# Fitting a minibinder to the RNA polymerase beta subunit of Amycolatopsis

The binder covered an exposed strand of the target and an adjoining surface rich in leucine, proline and tryptophan. The target sequence, possibly a single domain, came from the beta subunit of Amycolatopsis DNA-directed RNA polymerase. Nothing here was measured: every structure and outcome is a computed prediction.

Target: MDGNRIALRLGGLLGAVTMPATLGRKVAPSLHVRAMPAPALVHPGGERWTFLSGPGSATLEHMAALVPMGVSVVGDDALVVLPSPETEALDLWRWVDWPTRADLPAQAALLATTRALAAPVPTARSETP

Starting binder: MKTYRIKAPAKFLIPIITFSYRLPNENIEIEFDDEEDELLVEIVIDKDSENEKRLKKFLANLADFIEVEEEEN

Computed backbone of the complex, before any changes:
């Protein structure tokens, strides 16, 4: 991919969560309703969305409920490619929720919202079949 | 070629992402320094290009809040 590349290195106070686009389409509006929008981009092929967040603190127990739903936390020191006009014109990386706020939601809050929308049963717990 | 290394308060993340999107044909890396609550931005750019003029204008608008290092390659 020639042309401009914008890369965001994760770590410190900056993280990301990846999930299926079908789930992301539910999560993004819920974050907006709660006044904690997270920038969101779609990967080439259109099947995966990545949300940017503040620092990660997910436990193995929390992720056990979400991994079967296709949710993963992007590791520290990873590079996330951000959309550029060239990648959007080529239908590769595209913004689906443009960054509008200086602060990002905490990763735990993003994951809790995602879990609530993915799981049919629990009100406050992550134990689901 | 010149390398710009910019330190900016973390609150400028969105303006920096937005500017980066509008700077065609450049490679930009953005990193968070959690010890200082700052962004570290590295841009390698052609000296005296239109993109360098755009970058200098953007940085001038932030002048009192940022530190800028320039290095000729």
């Amino acid at each position: 991919m020639d042309g401009n590349r914008i890369a965001l290195r994760l770590g410190g106070l900056l993280g990301a969560v990846t999930m299926p686009a079908t789930l992301g389409r539910k999560v993004a509006p819920s974050l907006h309703v709660r006044a904690m929008p997270a920038p969101a981009l779609v990967h080439p092929g259109g099947e995966r969305w990545t949300f940017l967040s503040g620092p990660g603190s997910a436990t193995l127990e929390h992720m056990a409920a979400l991994v079967p739903m296709g949710v993963s936390v992007v590791g520290d020191d990873a590079l996330v490619v951000l959309p550029s006009p060239e990648t959007e014109a080529l239908d590769l990386w595209r913004w689906v929720d443009w960054p509008t706020r200086a602060d990002l939601p905490a990763q735990a809050a993003l994951l809790a919202t995602t879990r609530a929308l993915a799981a049919p049963v629990p009100t406050a717990r992550s134990e689901t079949p | 070629m010149k390398t710009y290394r910019i330190k900016a308060p973390a609150k400028f993340l969105i303006p920096i992402i937005t500017f980066s999107y509008r700077l065609p044909n450049e490679n930009i890396e953005i990193e968070f320094d959690d010890e200082e609550d700052e962004l570290l931005v590295e841009i390698v750019i052609d000296k005296d290009s239109e993109n360098e003029k755009r970058l200098k204008k953007f940085l001038a608008n932030l002048a009192d809040f940022i530190e800028v290092e320039e290095e000729e390659n």

In the 73-residue binder, the second strand paired with the target's R5, A7 and R9 through backbone hydrogen bonds, while the first helix lay against target residues including L82, W95, W98 and P99. Each candidate was made from, and compared with, the parent sequence, meaning the best design up to that point. All mutations are in the binder.

## 1. I28→E + E31→Q

Both positions lay in the pairing strand. I28 made backbone hydrogen bonds with target R5 and A7, and E31 rested against target R9. Predicted binding was essentially unchanged, and the parent sequence was kept.

E28 held the bond to A7, lost the one to R5 and met target I6, while Q31 still touched R9. Either both mutations mattered little or their effects cancelled.

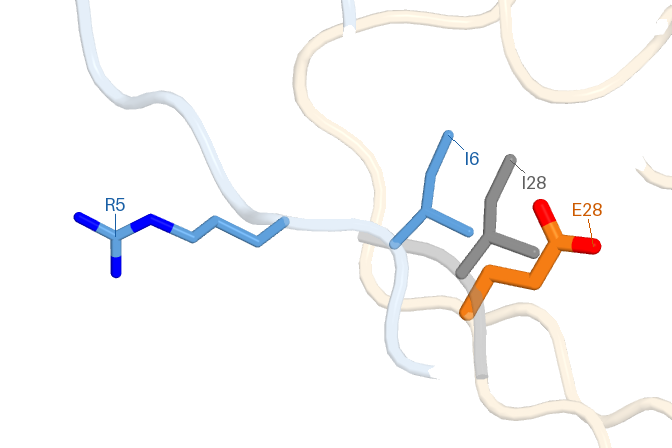
I28→E beside target R5 and I6, with the old side chain gray, the new one orange and the target's residues blue. In every panel, a dashed line is a polar contact in that particular model; only those that persist from model to model count as bonds in the text.

## 2. E31→S

The strand residue E31 touched target R9 but formed no salt bridge with it. With serine there, predicted binding was greatly improved, and this candidate became the parent sequence.

S31 kept the contact with R9. Elsewhere, binder L13 reached target L104 and binder F32 reached target G12. Since glutamine had brought no net gain in candidate 1, the smaller side chain may have mattered more than the lost charge, letting the binder settle closer.

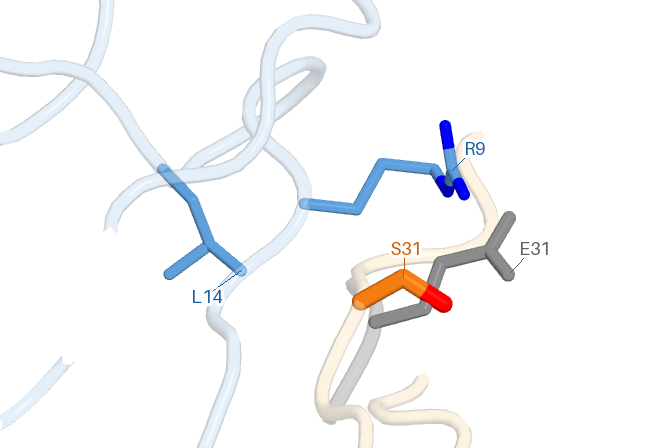
E31→S with target R9 and L14.

## 3. N27→K + E29→Y + I30→L

Along the same strand, N27 hydrogen-bonded to the backbone of target R5, and E29 formed a salt bridge with target R9. I30 paired with the target's A7 and R9 and leaned on its L8. The candidate ranked far worse and was dropped.

No reliable bound arrangement emerged. Tyrosine cannot replace a salt bridge, and leucine favors strands less than isoleucine does, but the loss could not be assigned to any one mutation.

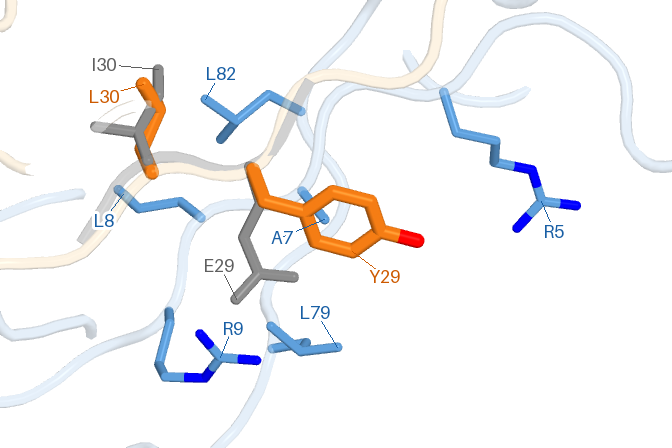
I30→L and E29→Y among target R5, A7, L8, R9, L79 and L82.

## 4. Y21→F + S31→M

Y21, on the helix, nestled among target P83, S84, P85, E88, W95 and W98 and hydrogen-bonded to E88. The strand's S31 touched target R9. This pair scored far below the parent sequence and was discarded.

The binder's placement became uncertain. Phenylalanine lacks the hydroxyl needed for the bond to E88, and methionine restored bulk at position 31. Either could have been responsible.

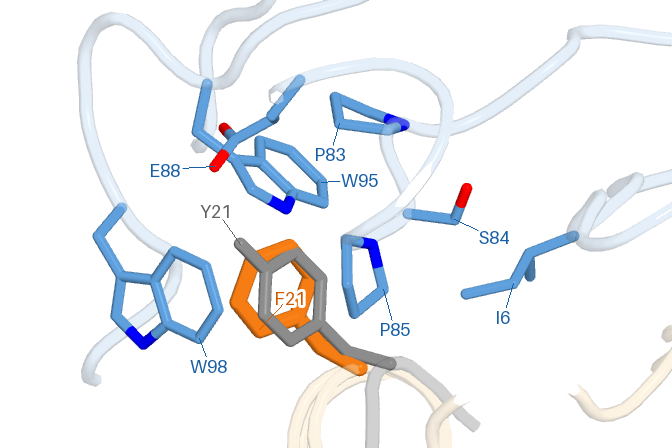
Y21→F with target I6, P83, S84, P85, E88, W95 and W98.

## 5. I14→D

The helix residue I14 lay against a target loop at P99, R101 and A102. Aspartate sharply reduced predicted binding and was not retained.

The complex could not be modelled with confidence. Although R101 might seem a natural partner, a carboxylate pressed against proline and alanine would have to shed water, a plausible source of the penalty.

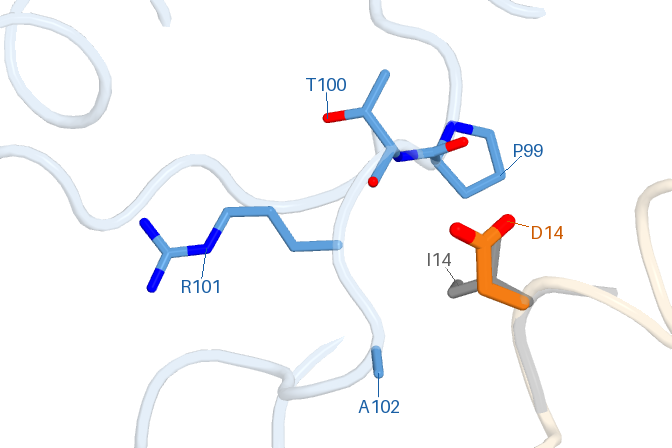
I14→D, laid onto the parent sequence's pose, beside target P99, T100, R101 and A102.

## 6. I17→F

I17 projected from the helix toward target L82 and W95. The phenylalanine candidate ranked worse, so isoleucine stayed.

F17 touched target L8, L52 and L82 but no longer W95. The ring suited this nonpolar site chemically, so its size or shape was the likelier problem. Reaching new neighbors does not guarantee a better fit.

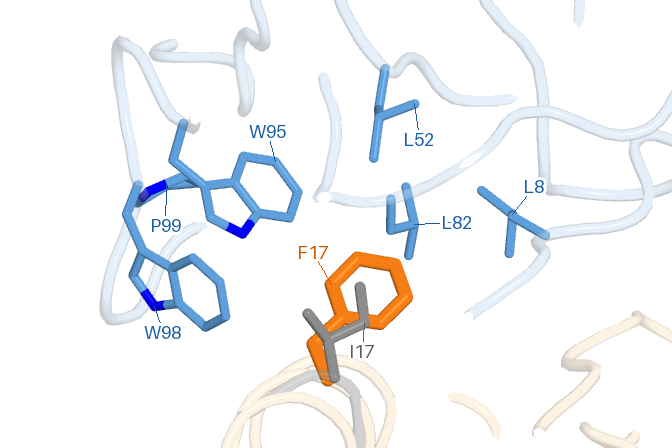
I17→F among target L8, L52, L82, W95, W98 and P99.

## 7. L39→F

L39, in the binder's third strand, only grazed target L14. With phenylalanine in its place, the candidate scored below the parent sequence and was set aside.

F39 made firmer contact with target L14, and binder I17 gained target P99, but binder L13 lost its hold on that same L14. The ring may have displaced a useful contact in making its own.

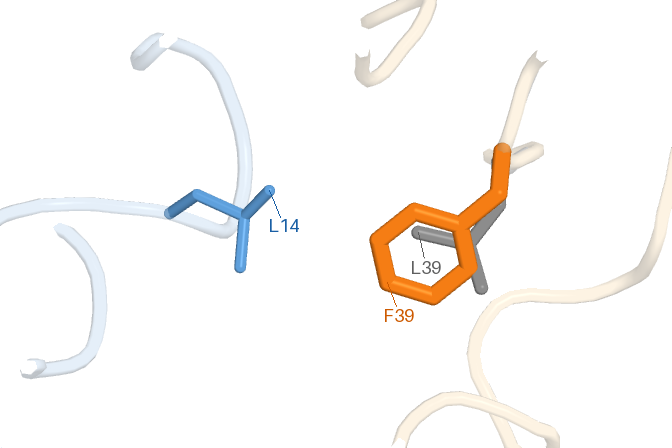
L39→F next to target L14.

## 8. E26→Q + I28→T

In the pairing strand, the backbone of E26 bonded to target R5, and that of I28 to target R5 and A7. Predicted binding was improved, and both mutations were carried forward.

Q26 extended the backbone pairing to target G3. T28 kept its bonds and touched target I6, while binder N27 met target M1. Threonine, branched like isoleucine, suits a strand, and removing a negative charge near target D2 may have helped. Neither mutation was tested alone.

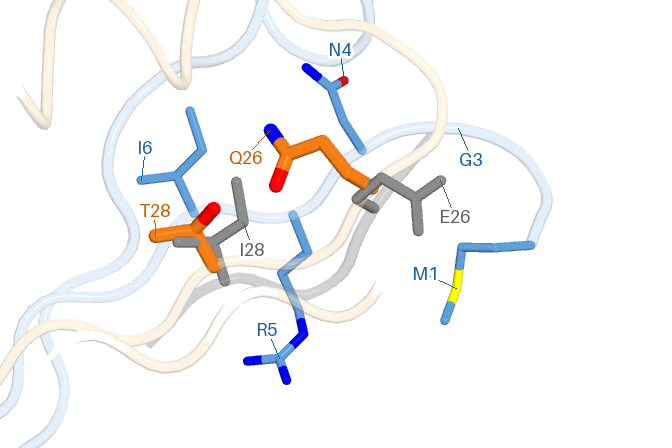
I28→T and E26→Q along target M1, G3, N4, R5 and I6.

## 9. Y21→H + L23→K + I30→V

The helix's Y21 occupied the target pocket around W95 and W98, bonding to E88. The loop residue L23 brushed target N4, and the strand's I30 paired with target A7 and R9 beside L8. The candidate ranked far worse, leaving the parent sequence in place.

H21 still bonded to E88 but lost contact with target P83 and W95, and binder N27 left target M1. K23 and V30 kept their predecessors' contacts. Poorer filling of the pocket by the smaller ring was a likely, though unisolated, cause.

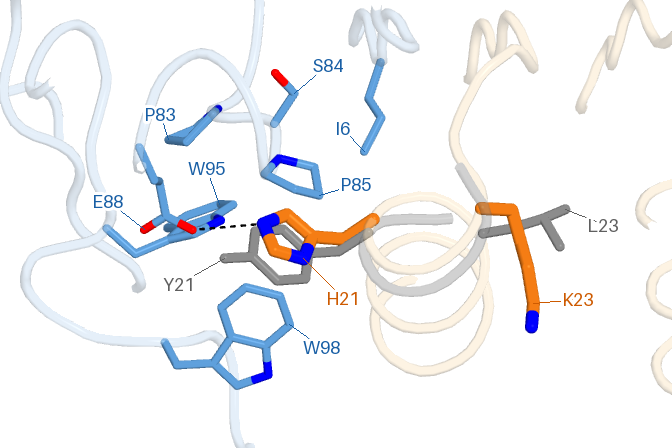
Y21→H and L23→K with target I6, P83, S84, P85, E88, W95 and W98.

## 10. A10→P + I17→T

In the helix, A10 lightly touched target L13, and I17 rested on target L82. Predicted binding was greatly reduced, and neither mutation was kept.

P10 pressed more closely on target L13, T17 scarcely reached L82, and binder N27 again lost target M1. A small polar residue probably served the nonpolar site poorly, although proline could also have strained the helix.

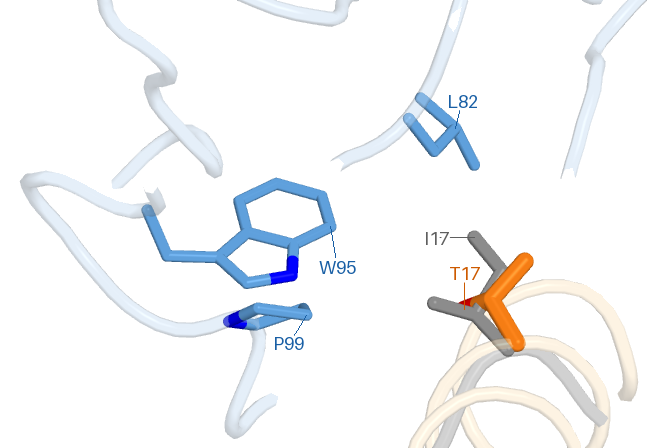
I17→T near target L82, W95 and P99.

## 11. F32→Y

F32, in the pairing strand, covered target G12, L13 and L14. The tyrosine candidate ranked about level with the parent sequence, which was retained.

Y32 covered the same residues, suggesting that the ring did the work and the hydroxyl added little. The contact between binder N27 and target M1 disappeared without evident cost.

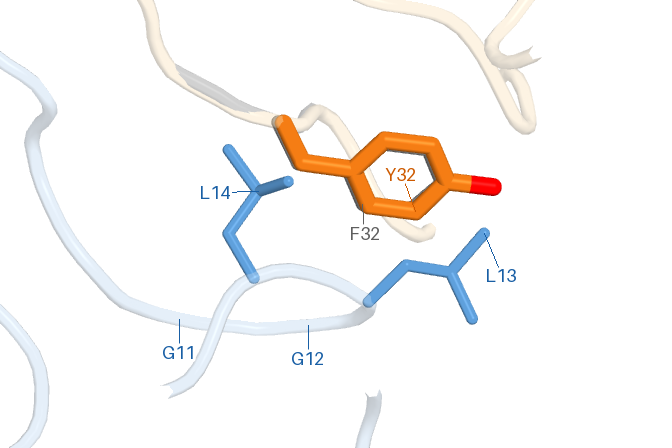
F32→Y with target G11, G12, L13 and L14.

## 12. L13→R

The binder's L13 reached from the helix to target L14 and L104. The arginine candidate scored far below the parent sequence and went no further.

It yielded no trustworthy model of the complex. Leucines offer a charged group nothing to pair with, so arginine probably both disrupted the packing and paid a price for burial.

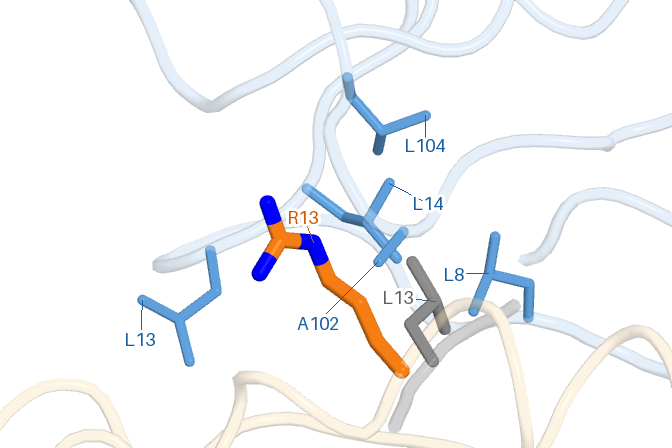
Binder L13→R among target L8, L13, L14, A102 and L104.

## 13. I14→S

The helix's I14 still contacted target P99, R101 and A102. With serine, predicted binding was about unchanged, and the parent sequence stood.

S14 touched only P99, which binder I17 now also reached, while binder N27 lost target M1. Isoleucine's bulk thus seemed dispensable, pointing to charge as the likelier trouble with aspartate in candidate 5.

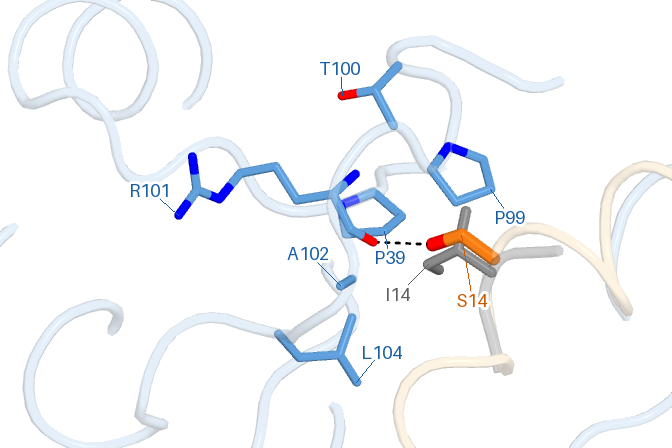
I14→S with target P39, P99, T100, R101, A102 and L104.

## 14. S20→W + N25→V + D34→Y

S20, on the helix, touched target I6. In the binder's loops, N25 bonded to target G3 through both backbone and side chain, and D34 skimmed target G12. This combination ranked far worse and was abandoned.

The binder had no well-defined position on the target. Tryptophan may have been too large beside I6, and valine cannot make asparagine's side-chain bond, but these effects and that of Y34 could not be separated.

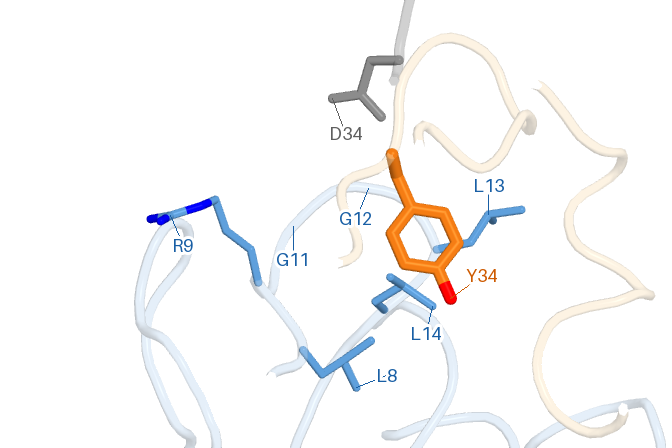
D34→Y, laid onto the parent sequence's pose, near target L8, R9, G11, G12, L13 and L14.

## 15. K11→R + T18→Q + Q26→A

On the helix, K11 made only glancing contact with target A102, as did T18 with target W98. The strand's Q26 paired by its backbone with target G3 and R5. The candidate scored above the parent sequence and replaced it.

Q18 lay against W98 and hydrogen-bonded to the backbone of target P99. R11 remained peripheral, and A26 preserved the pairing, which needs no particular side chain. Glutamine's longer reach offered the most visible explanation, though the gain belonged to the mutations as a group.

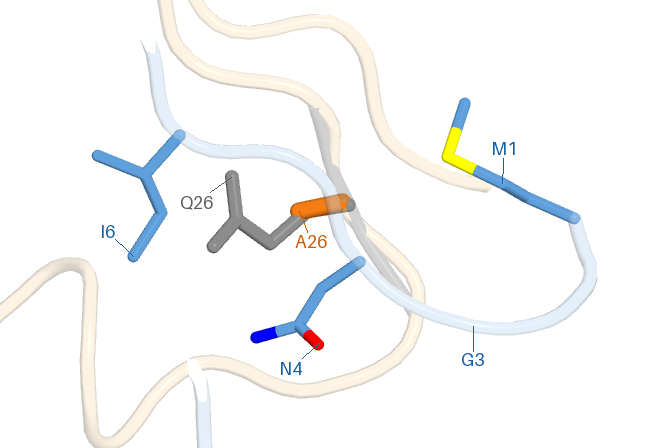
Q26→A beside target M1, G3, N4 and I6.

## 16. S20→V + L23→R

The helix's S20 sat against target I6, and the loop's L23 was just within reach of target N4. Predicted binding was reduced, and the parent sequence was kept.

V20 and R23 had the same neighbors as before, so the contacts did not explain the decline.

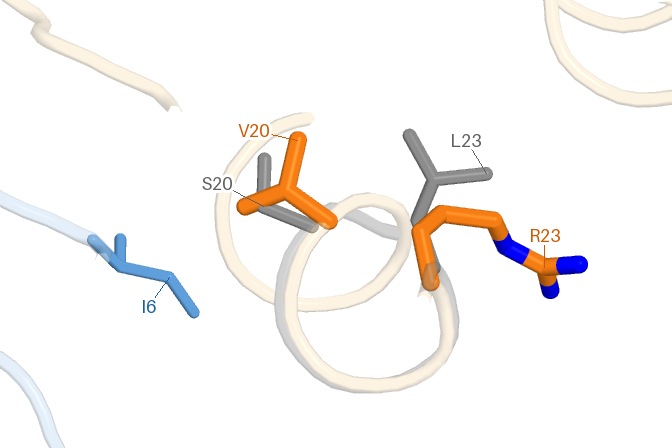
S20→V and L23→R with target I6.

## The resulting design

Candidate 15 was the best overall. It carried K11→R, T18→Q, E26→A, I28→T and E31→S, ranked far better than the starting binder and had a confidently predicted interface.

Final binder: MKTYRIKAPARFLIPIIQFSYRLPNANTEISFDDEEDELLVEIVIDKDSENEKRLKKFLANLADFIEVEEEEN

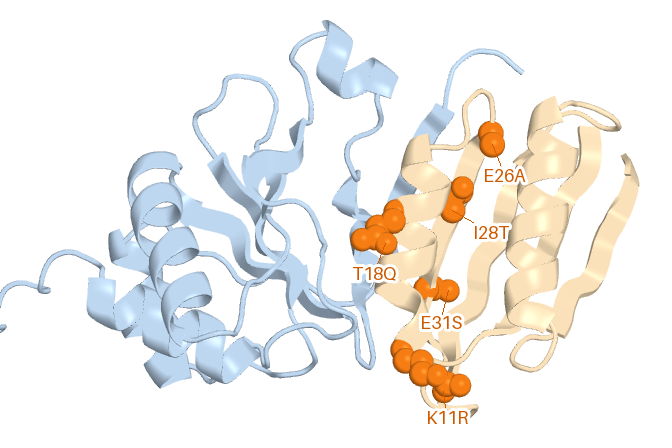
The whole final complex, with the target pale blue, the binder pale orange and the side chains that differ from the start as orange spheres.

## What this target wants from a binder

The predictions favored a strand, spanning binder positions 26 to 30, whose backbone paired with target G3, R5, A7 and R9. Alanine at 26 and threonine at 28 were compatible with this pairing. The best design retained N25 and N27 for hydrogen bonds to the target backbone, E29 for the salt bridge to target R9 and I30 against target L8. A small serine at 31 gave the clearest single gain, and either phenylalanine or tyrosine at 32 could cover target G12 to L14.

On the helix, the predictions favored leucine at 13 against target L14 and L104, isoleucine at 17 against target L82 and W95, and tyrosine at 21 to fill the pocket and bond to target E88. Glutamine at 18, reaching target W98 and P99, was part of an improved combination. Position 14 accepted isoleucine or serine.

The clearest things to avoid were arginine at 13, aspartate at 14 and phenylalanine at 17 or 39. Candidates that enlarged S20 or replaced Y21 also ranked worse, although each carried other mutations as well.